A phenylalanine, set between an aspartate and a proline in a loop, is the most distinctive residue of this site on a bacterial DUF2442 domain-containing protein. The binder is a nanobody of 125 residues, numbered sequentially along its chain, as is the target. Every structure and every effect on binding here is a computer prediction, not a measurement.

Target sequence: MAAAERRHTRAIAWDHTGDGVVPYRATIDGRVHEIRINDFPAEPLYTLLVDGEEVEDLDDWPVAWTRPATPQALLDKLANAKRT

Starting nanobody: QVQLQESGGGLVQAGGSLRLSCAASGRTDYIYAMGWFRKAPGKEREFVAAIKLSGGIIYYADSVKGRFAFSRDNAKNTVYLQMNSLKPEDTAVYYCVALLKYLLSDGEIFKLVYWGQGTQVTVSS

Backbone model:
Amino acid sequence: MAAAERRHTRAIAWDHTGDGVVPYRATIDGRVHEIRINDFPAEPLYTLLVDGEEVEDLDDWPVAWTRPATPQALLDKLANAKRT
Amino acid sequence: QVQLQESGGGLVQAGGSLRLSCAASGRTDYIYAMGWFRKAPGKEREFVAAIKLSGGIIYYADSVKGRFAFSRDNAKNTVYLQMNSLKPEDTAVYYCVALLKYLLSDGEIFKLVYWGQGTQVTVSS
């Protein structure tokens, strides 16, 4: 059974890291899983890292995974940001 | 925060055409890329086409090159997907996506991803 297929069907509730580029983290079976937002469209939308190593690229969040809301403190901080 | 509203989906016979629209509202000044994905029943969502707004570089999936054309209205926060020579395998819910990028004064970078609710495209044989 492919590890990615098993991972995608597993119910995972992700936490927000507070980081703007790697905003999602979950510890699963003792290993740290993180999701990075890439430079789409030149790159796929997301990359999954397990213990810091890239393991797969994703364009879709599996339906079994629950994405955390962006913390309100971060949204407030971004509301005052200037255009780049 | 950005809201995306897709429109233009519908039922069309194979060989026909449809034009999808996606209008962005809210903090649109921070959008650096917009695009389209599609999801057919029993399949993973797949990339269709996107634009990097700075420079205007447009990317297409191989399966739609030459049949679909991505465009942007200069005066609006709206992108379009002209879909020609449609095939039954193009049947899917089409989702608009927008990527926002903030560069804060302390050098921190924040990226946010927003999705529309989707518009159904059905191509009958």
């Amino acid at each position: 059974m492919a590890a990615a297929e098993r991972r995608h069907t597993r119910a995972i509730a992700w936490d927000h890291t507070g980081d703007g580029v790697v905003p999602y983290r979950a510890t699963i079976d003792g290993r740290v899983h993180e999701i990075r937002i890439n430079d789409f469209p030149a790159e796929p939308l997301y990359t999954l890292l397990v213990d810091g190593e890239e393991v797969e690229d994703l364009d879709d969040w599996p339906v079994a995974w629950t994405r955390p809301a962006t913390p309100q403190a971060l949204l407030d901080k971004l509301a005052n940001a200037k255009r780049t | 925060q950005v809201q995306l509203q897709e429109s233009g989906g519908g039922l069309v016979q194979a060989g026909g055409s449809l034009r999808l629209s996606c209008a962005a509202s809210g903090r649109t000044d921070y959008i650096y890329a917009m695009g389209w994905f599609r999801k057919a029943p029993g399949k993973e969502r797949e990339f269709v086409a996107a634009i990097k707004l700075s420079g205007g570089i447009i990317y297409y999936a191989d399966s739609v090159k030459g049949r679909f054309a991505f465009s942007r209205d200069n005066a609006k926060n709206t992108v379009y997907l002209q879909m020609n020579s449609l095939k039954p395998e193009d049947t899917a819910v089409y989702y608009c996506v927008a990527l926002l990028k903030y560069l804060l004064s302390d050098g921190e970078i924040f990226k946010l991803v927003y999705w529309g609710q989707g518009t159904q495209v059905t191509v009958s044989s």

At the outset, that phenylalanine, target F40, lies among binder F37, F47, A50, V97 and L99. The binder's CDR3 loop reaches across target G20, I37 and L45 to a helix bearing L74, K77 and L78, while CDR1 meets the target's tail. Each trial mutates the baseline, the best design so far, and is compared with it.

## Trial 1: A33S, V113I

Carrying A33S and V113I, the binder is predicted to bind better than the starting design. In CDR1, A33 only grazes the target, whereas serine rests against target F40 and hydrogen-bonds to its backbone. In CDR3, isoleucine keeps the valine's contacts with target I37 and L45 and extends to Y46. Both small additions plausibly improve the fit, though their shares cannot be separated. This design becomes the baseline.

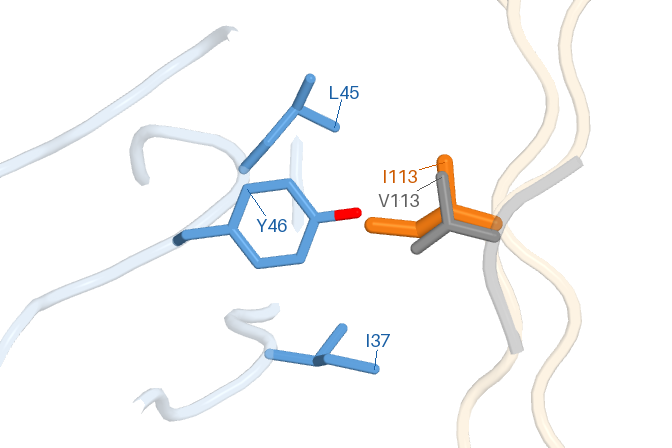
V113I beside target I37, L45 and Y46, with the old side chain in gray, the new one in orange and target residues in blue. Throughout, dashed lines are the polar contacts of just the one model drawn; the description keeps to bonds found in a majority of the models.

## Trial 2: S33Y, L99W, L103E, K111Q

Incorporating S33Y, L99W, L103E and K111Q is expected to reduce affinity sharply. No reliable bound arrangement emerges, so only the old contacts can be read. Binder S33 and L99 sit against target F40, where large rings may not fit. Binder L103 lies along target K82 and T84, and K111 forms a salt bridge with target D39 that glutamine cannot make. The baseline stays.

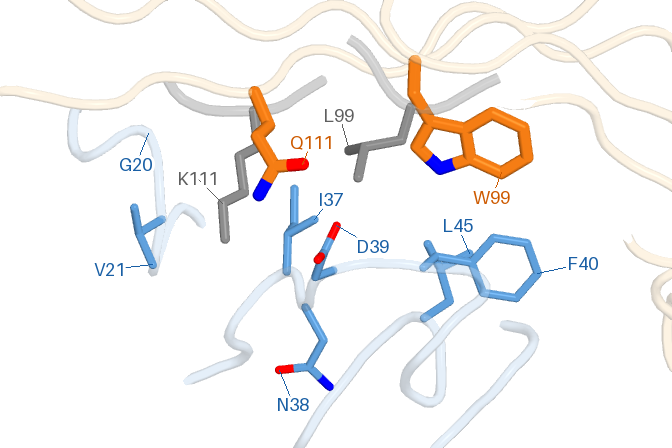
K111Q and L99W with target G20, I37, D39 and F40.

## Trial 3: Y32V, S33D, Y59R, L99A

The binder bearing Y32V, S33D, Y59R and L99A is modelled to hold the target less well than the baseline. Shortening binder residues 32 and 99 withdraws both from target D39, and 99 from F40 too. Aspartate at 33 loses the serine's hydrogen bond, and arginine at 59 only brushes target P41 and A42. The loop's thinner cover probably explains the loss, and the mutations are dropped.

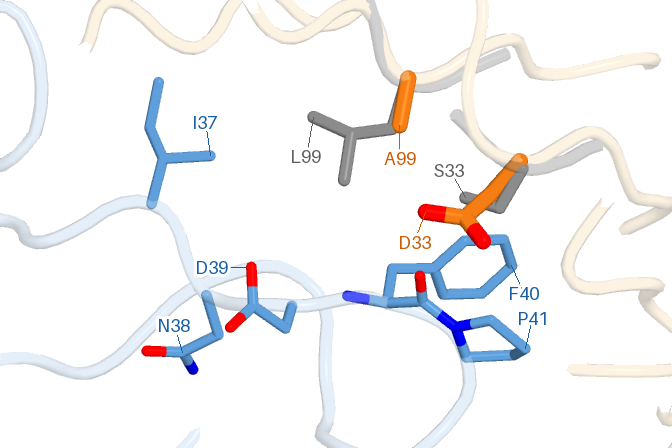
S33D and L99A near target D39, F40 and P41.

## Trial 4: Y59R, L103G, F110Y, I113T

With Y59R, L103G, F110Y and I113T, predicted binding falls below the baseline. Binder R59, Y110 and T113 gain hydrogen bonds to target P41, K77 and Y46, respectively. However, T113 gives up target I37, R59 leaves A42, and G103 loses its hold on the tail. The new polar bonds apparently do not repay the lost packing, and the baseline stands.

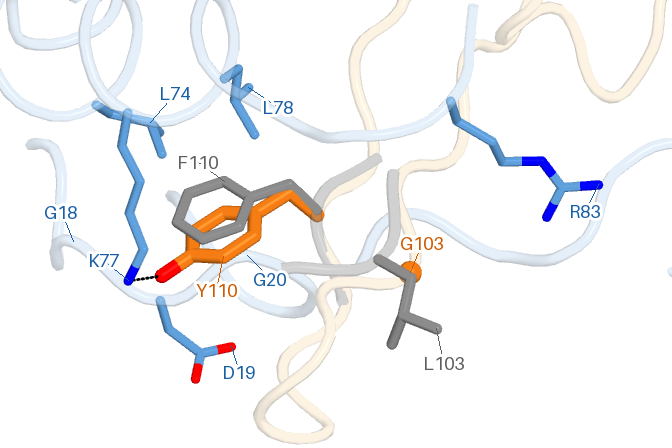
F110Y and L103G with target G20, L74, K77, L78 and R83.

## Trial 5: Y32H, L99Y, K101E, E108R

Introducing Y32H, L99Y, K101E and E108R leaves computed affinity about the same. Tyrosine at 99 preserves the contacts with target D39 and F40, while histidine at 32 leaves D39. The CDR3 charge reversals replace salt bridges with like-charge pairs, binder E101 near target D39 and R108 near target K77, although E101 also hydrogen-bonds to T84. Those bridges seem dispensable, perhaps because water screens them. Nothing is carried forward.

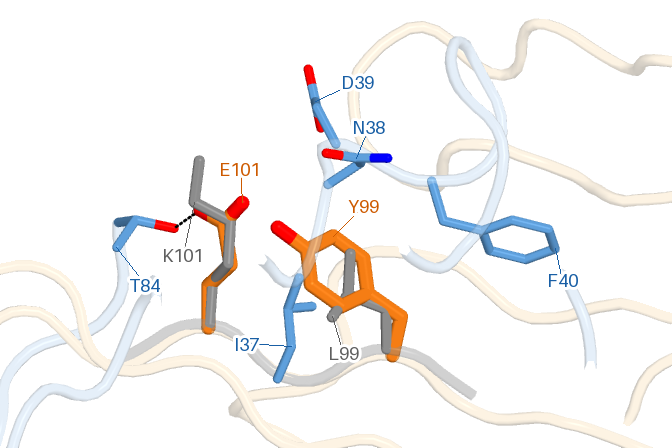
L99Y and K101E near target D39, F40 and T84.

## Trial 6: D29R, F110Y

The binder bearing D29R and F110Y is predicted to bind about as well as the baseline. Binder residue 29 scarcely meets target R83 with either charge. Tyrosine at 110 keeps the ring against target G20, L74 and L78, touches D19 and hydrogen-bonds to the G18 backbone. That bond brings no evident gain, possibly because it merely replaces one to water. The baseline is retained.

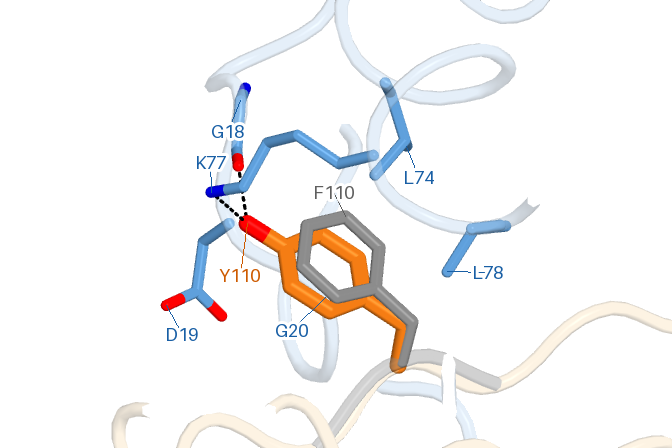
F110Y among target G18, D19, G20, L74 and L78.

## Trial 7: A50V, L99R, K101S, E108W

Carrying A50V, L99R, K101S and E108W, the binder is severely impaired in predicted binding. Valine at 50 in CDR2 loses the alanine's contact with target F40. Arginine at 99 bonds to the F40 backbone but no longer packs against that residue, and binder S33 stops packing there too. The salt bridges from binder 101 and 108 also vanish, but trial 5 tolerates that, so disruption around F40 is the likelier cause. The set is discarded.

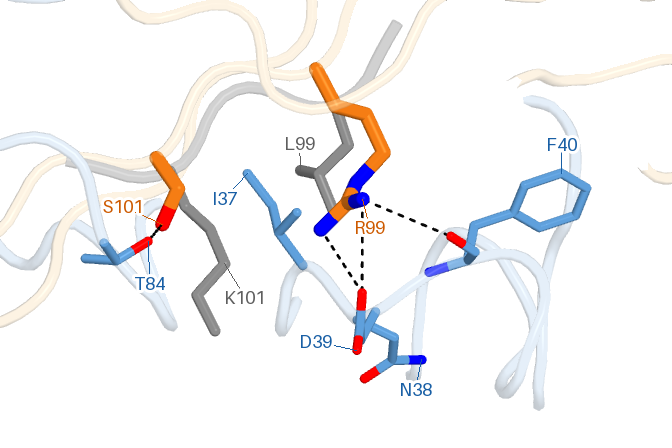
L99R and K101S beside target D39, F40 and T84.

## Trial 8: L103S, F110L

Incorporating L103S and F110L is not expected to alter affinity appreciably. Serine at 103 sheds the leucine's packing but keeps the backbone hydrogen bond to target K82, which needs no particular side chain. Leucine at 110 still meets target G20 and L78, though not L74, and binder D106 gains a salt bridge with target K77. Neither original side chain appears essential. The baseline remains.

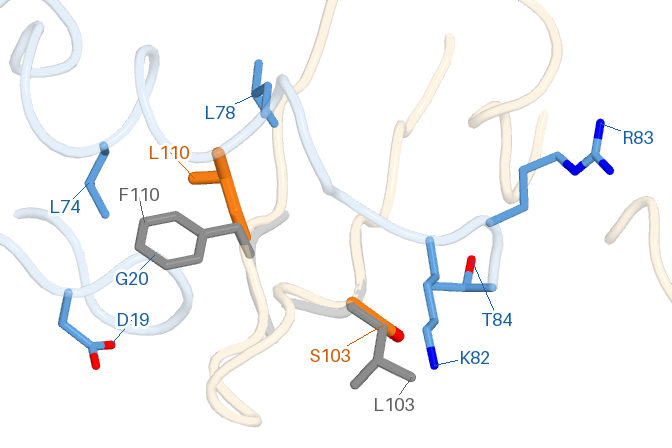
F110L and L103S with target G20, L74, L78 and K82.

## Trial 9: A50M, Y59L

The binder bearing A50M and Y59L, both in CDR2, is computed to bind far worse than the baseline. Methionine still touches target F40 and P41, but binder S33 loses its packing and hydrogen bond at F40, and Y32 leaves target D39. Leucine at 59 keeps target P41 but not A42. The longer side chain at 50 may wedge the loop away from CDR1. Neither mutation is kept.

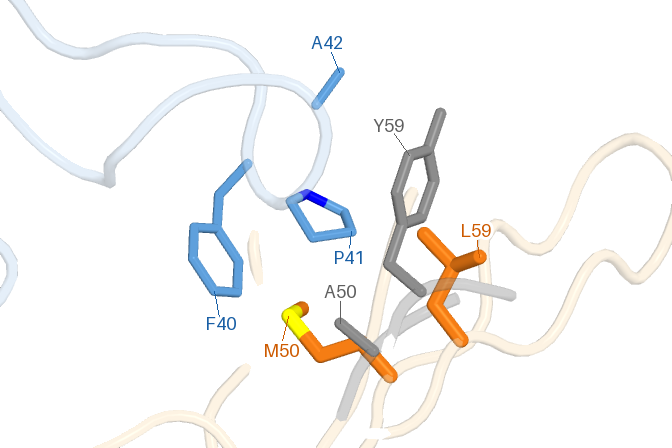
A50M and Y59L against target F40, P41 and A42.

## Trial 10: R27P, G35P

With R27P and G35P, predicted binding is greatly weakened. Proline at 27 forfeits the arginine's hydrogen bonds to the backbone of target L78 and A79. Proline at 35 presses on target F40, which glycine only skims, and binder S33 loses its bond there. Proline also restricts the backbone and lacks an amide hydrogen, so it may distort CDR1. The baseline holds.

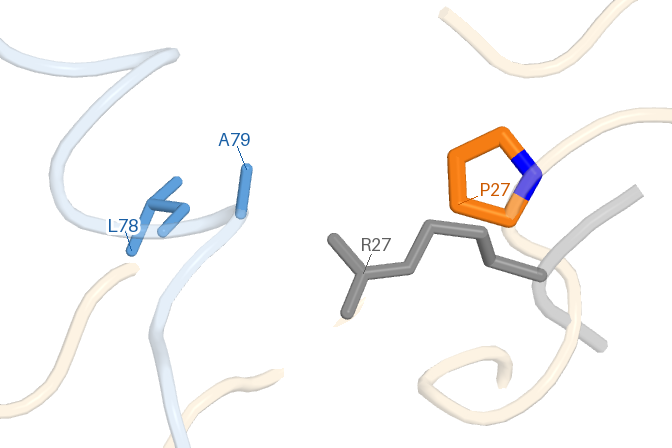
R27P next to target L78 and A79.

## Trial 11: A50Y, L99T

Introducing A50Y and L99T cuts computed affinity heavily. Tyrosine at 50 touches target F40 and P41, as alanine does, but threonine at 99 hardly reaches F40, and binder S33 and V97 no longer pack there. Valine, methionine and tyrosine at 50 all accompany large losses, which suggests a tight space, though none is tested alone. The pair is set aside.

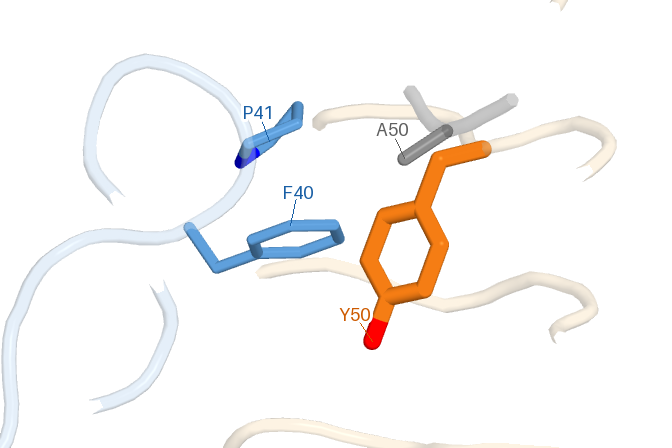
A50Y beside target F40 and P41.

## Trial 12: D29S, L103V

The binder bearing D29S and L103V is predicted to match the baseline, more or less. Serine at 29 gains a hydrogen bond to target R83, while valine at 103 loses the backbone bond to target K82 and only grazes T84. The changes may cancel, or the tail may contribute little. The baseline is unchanged.

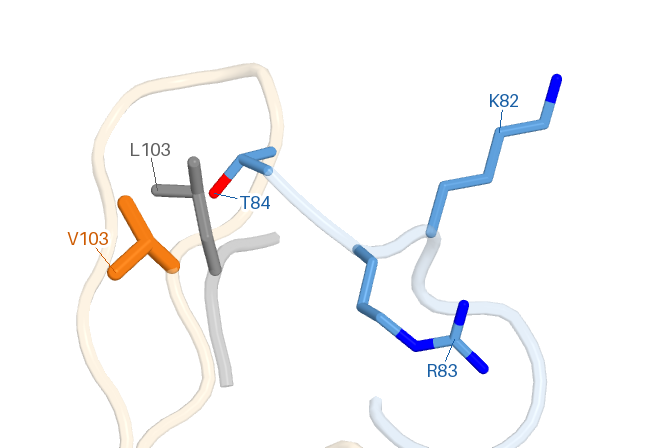
L103V near target K82, R83 and T84.

## Trial 13: R27H, S33Y

Carrying R27H and S33Y, the binder is much poorer in modelled binding. Histidine at 27 makes no lasting contact with the target helix. Tyrosine at 33 lies against target F40 and P41 without the serine's hydrogen bond, while binder F47 shifts from F40 to P41 and Y32 leaves target D39. The bulky ring plausibly displaces the loop. Both mutations are dropped.

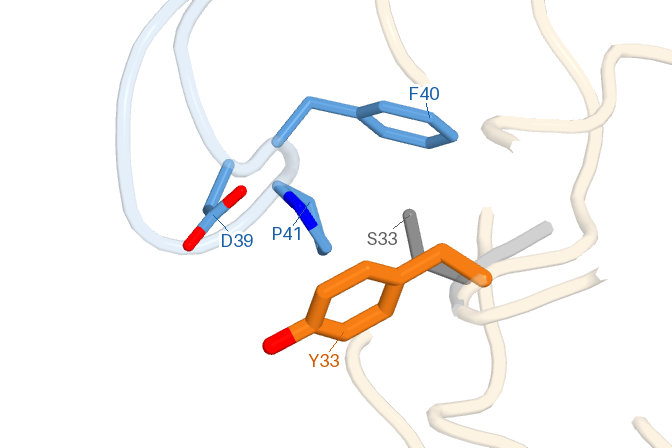
S33Y with target D39, F40 and P41.

## Trial 14: D29G, K52R

Incorporating D29G and K52R should, by prediction, leave affinity essentially unaltered. Before and after, binder residue 29 only brushes target R83, and residue 52 only brushes target P41. Such marginal positions seem to have little to gain or lose. The baseline stays.

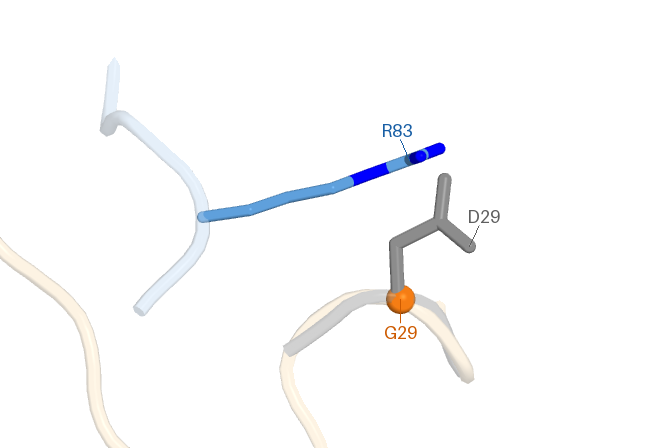
D29G beside target R83.

## Trial 15: R27N, Y30V

The binder bearing R27N and Y30V is expected to bind roughly as well as the baseline. Asparagine at 27 lets go of target L78 and A79, and valine at 30 keeps R83 but loses A81 and K82. These CDR1 contacts therefore look expendable, which points toward G35P and S33Y as the likelier liabilities in trials 10 and 13. Neither change is adopted.

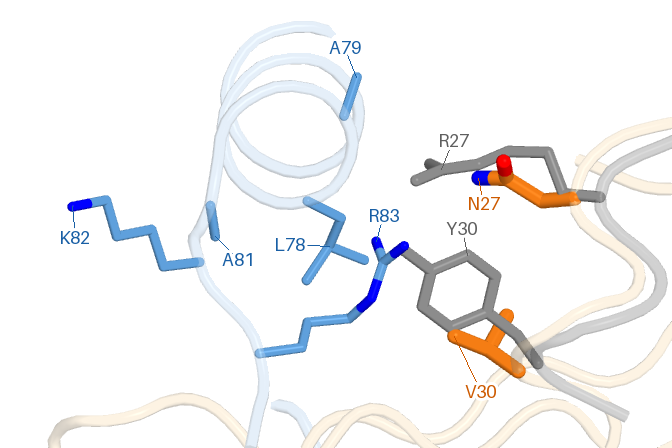
Y30V and R27N with target L78, A79, A81, K82 and R83.

## Trial 16: D29E, K52R, F110A, L112F

With D29E, K52R, F110A and L112F, predicted binding improves on the baseline. Phenylalanine at 112 settles against target T70 and L78, which leucine barely reaches, while alanine at 110 largely withdraws from G20, L74 and L78. Moving the ring along CDR3 may give it a better seat by the helix. Binder E29 now leans on target R83, R52 stays marginal, and D106 pairs with target K77. No mutation can be credited alone, and all four enter the new baseline.

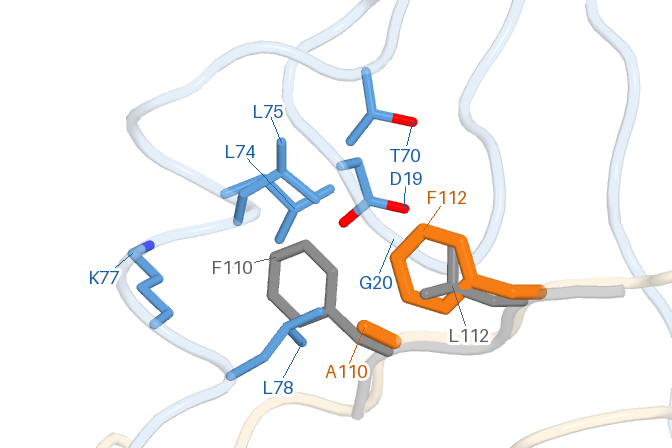
F110A and L112F near target G20, T70, L74 and L78.

## Trial 17: S33A, I51E, Y102I, L104I

Introducing S33A, I51E, Y102I and L104I lowers computed affinity steeply. The isoleucines preserve the contacts of binder 102 and 104 with the target's helix and tail. Alanine at 33 loses the hydrogen bond to target F40, and binder Y32, L99 and K101 all part from target D39. Glutamate at 51 hardly meets the target, but charge at this usually inward-facing position could unsettle CDR2. The cause is unresolved, and the baseline stands.

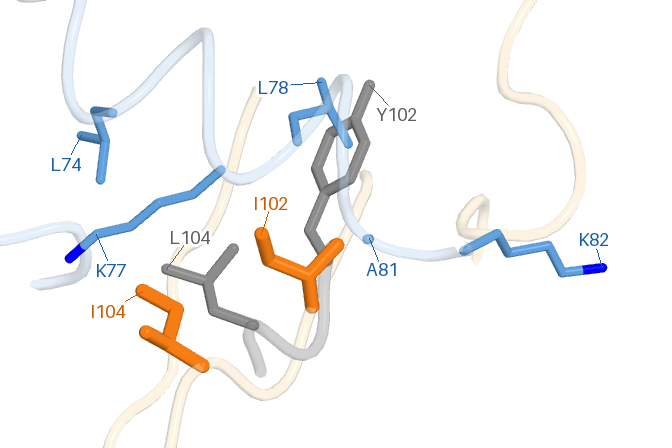
Y102I and L104I along target K77, L78 and A81.

## Trial 18: E29Q, L99I

The binder bearing E29Q and L99I is modelled to bind much like the baseline. Glutamine at 29 still rests on target R83, so the charge seems unnecessary. Isoleucine at 99 trades target D39 for L45 while keeping F40, a contact that the tolerated tyrosine of trial 5 also preserves. Nothing is carried forward.

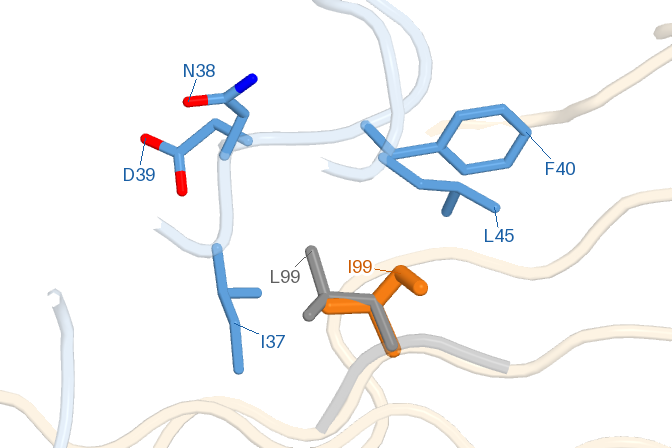
L99I among target D39, F40 and L45.

## Trial 19: Y59P, I109F

Carrying Y59P and I109F, the binder is about unchanged in predicted binding. Proline at 59 keeps target P41 but loses A42, suggesting that this same loss in trial 9 matters less than the crowding at 50. Phenylalanine at 109 exchanges target V21 for T84, while binder K111 picks up V21. The baseline is retained.

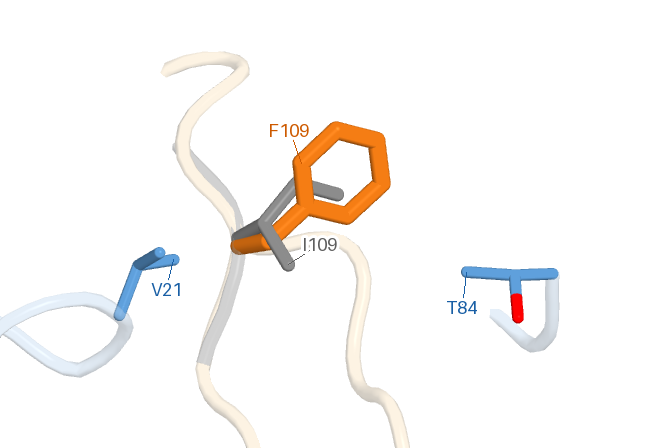
I109F with target V21 and T84.

## What the target asks of a binder

The best design is that of trial 16. It carries D29E, A33S, K52R, F110A, L112F and V113I, and is predicted to bind far better than the start, with a confidently modelled interface.

Final nanobody: QVQLQESGGGLVQAGGSLRLSCAASGRTEYIYSMGWFRKAPGKEREFVAAIRLSGGIIYYADSVKGRFAFSRDNAKNTVYLQMNSLKPEDTAVYYCVALLKYLLSDGEIAKFIYWGQGTQVTVSS

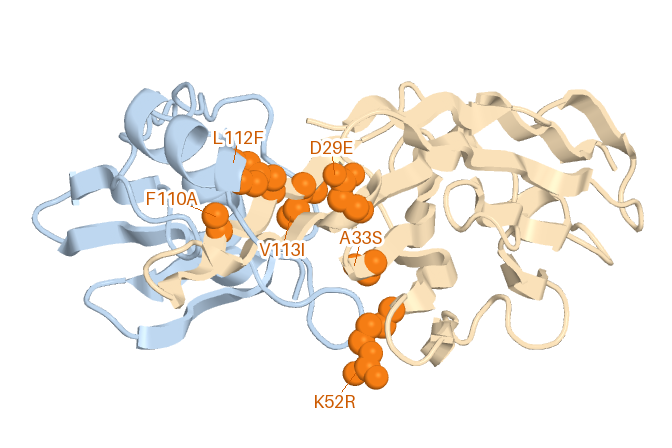
The whole final complex, target in pale blue and binder in pale orange, with side chains that differ from the start as orange spheres.

The predictions favor, above all, a close fit around target F40. Binder F37, F47 and V97 line that space, with small residues beside them: serine at 33 to bond with the target backbone, glycine at 35 and alanine at 50. Position 99 suits a side chain that packs against F40, such as leucine, isoleucine or tyrosine. In CDR3, the favored design has isoleucine at 113 against target I37, L45 and Y46, and phenylalanine at 112 against T70 and L78, paired with alanine at 110. It also keeps K111 bonded to the target backbone at G20 and I37.

Binder positions 27, 29, 30, 52, 101, 103, 108 and 109 each accept some substitution, and extra polar bonds at the margins bring no clear predicted benefit. Although the mutations are only tested in groups, the predictions argue against bulk at 33 or 50, proline at 35, and shrinking the hydrophobic side chains at 99 and 113.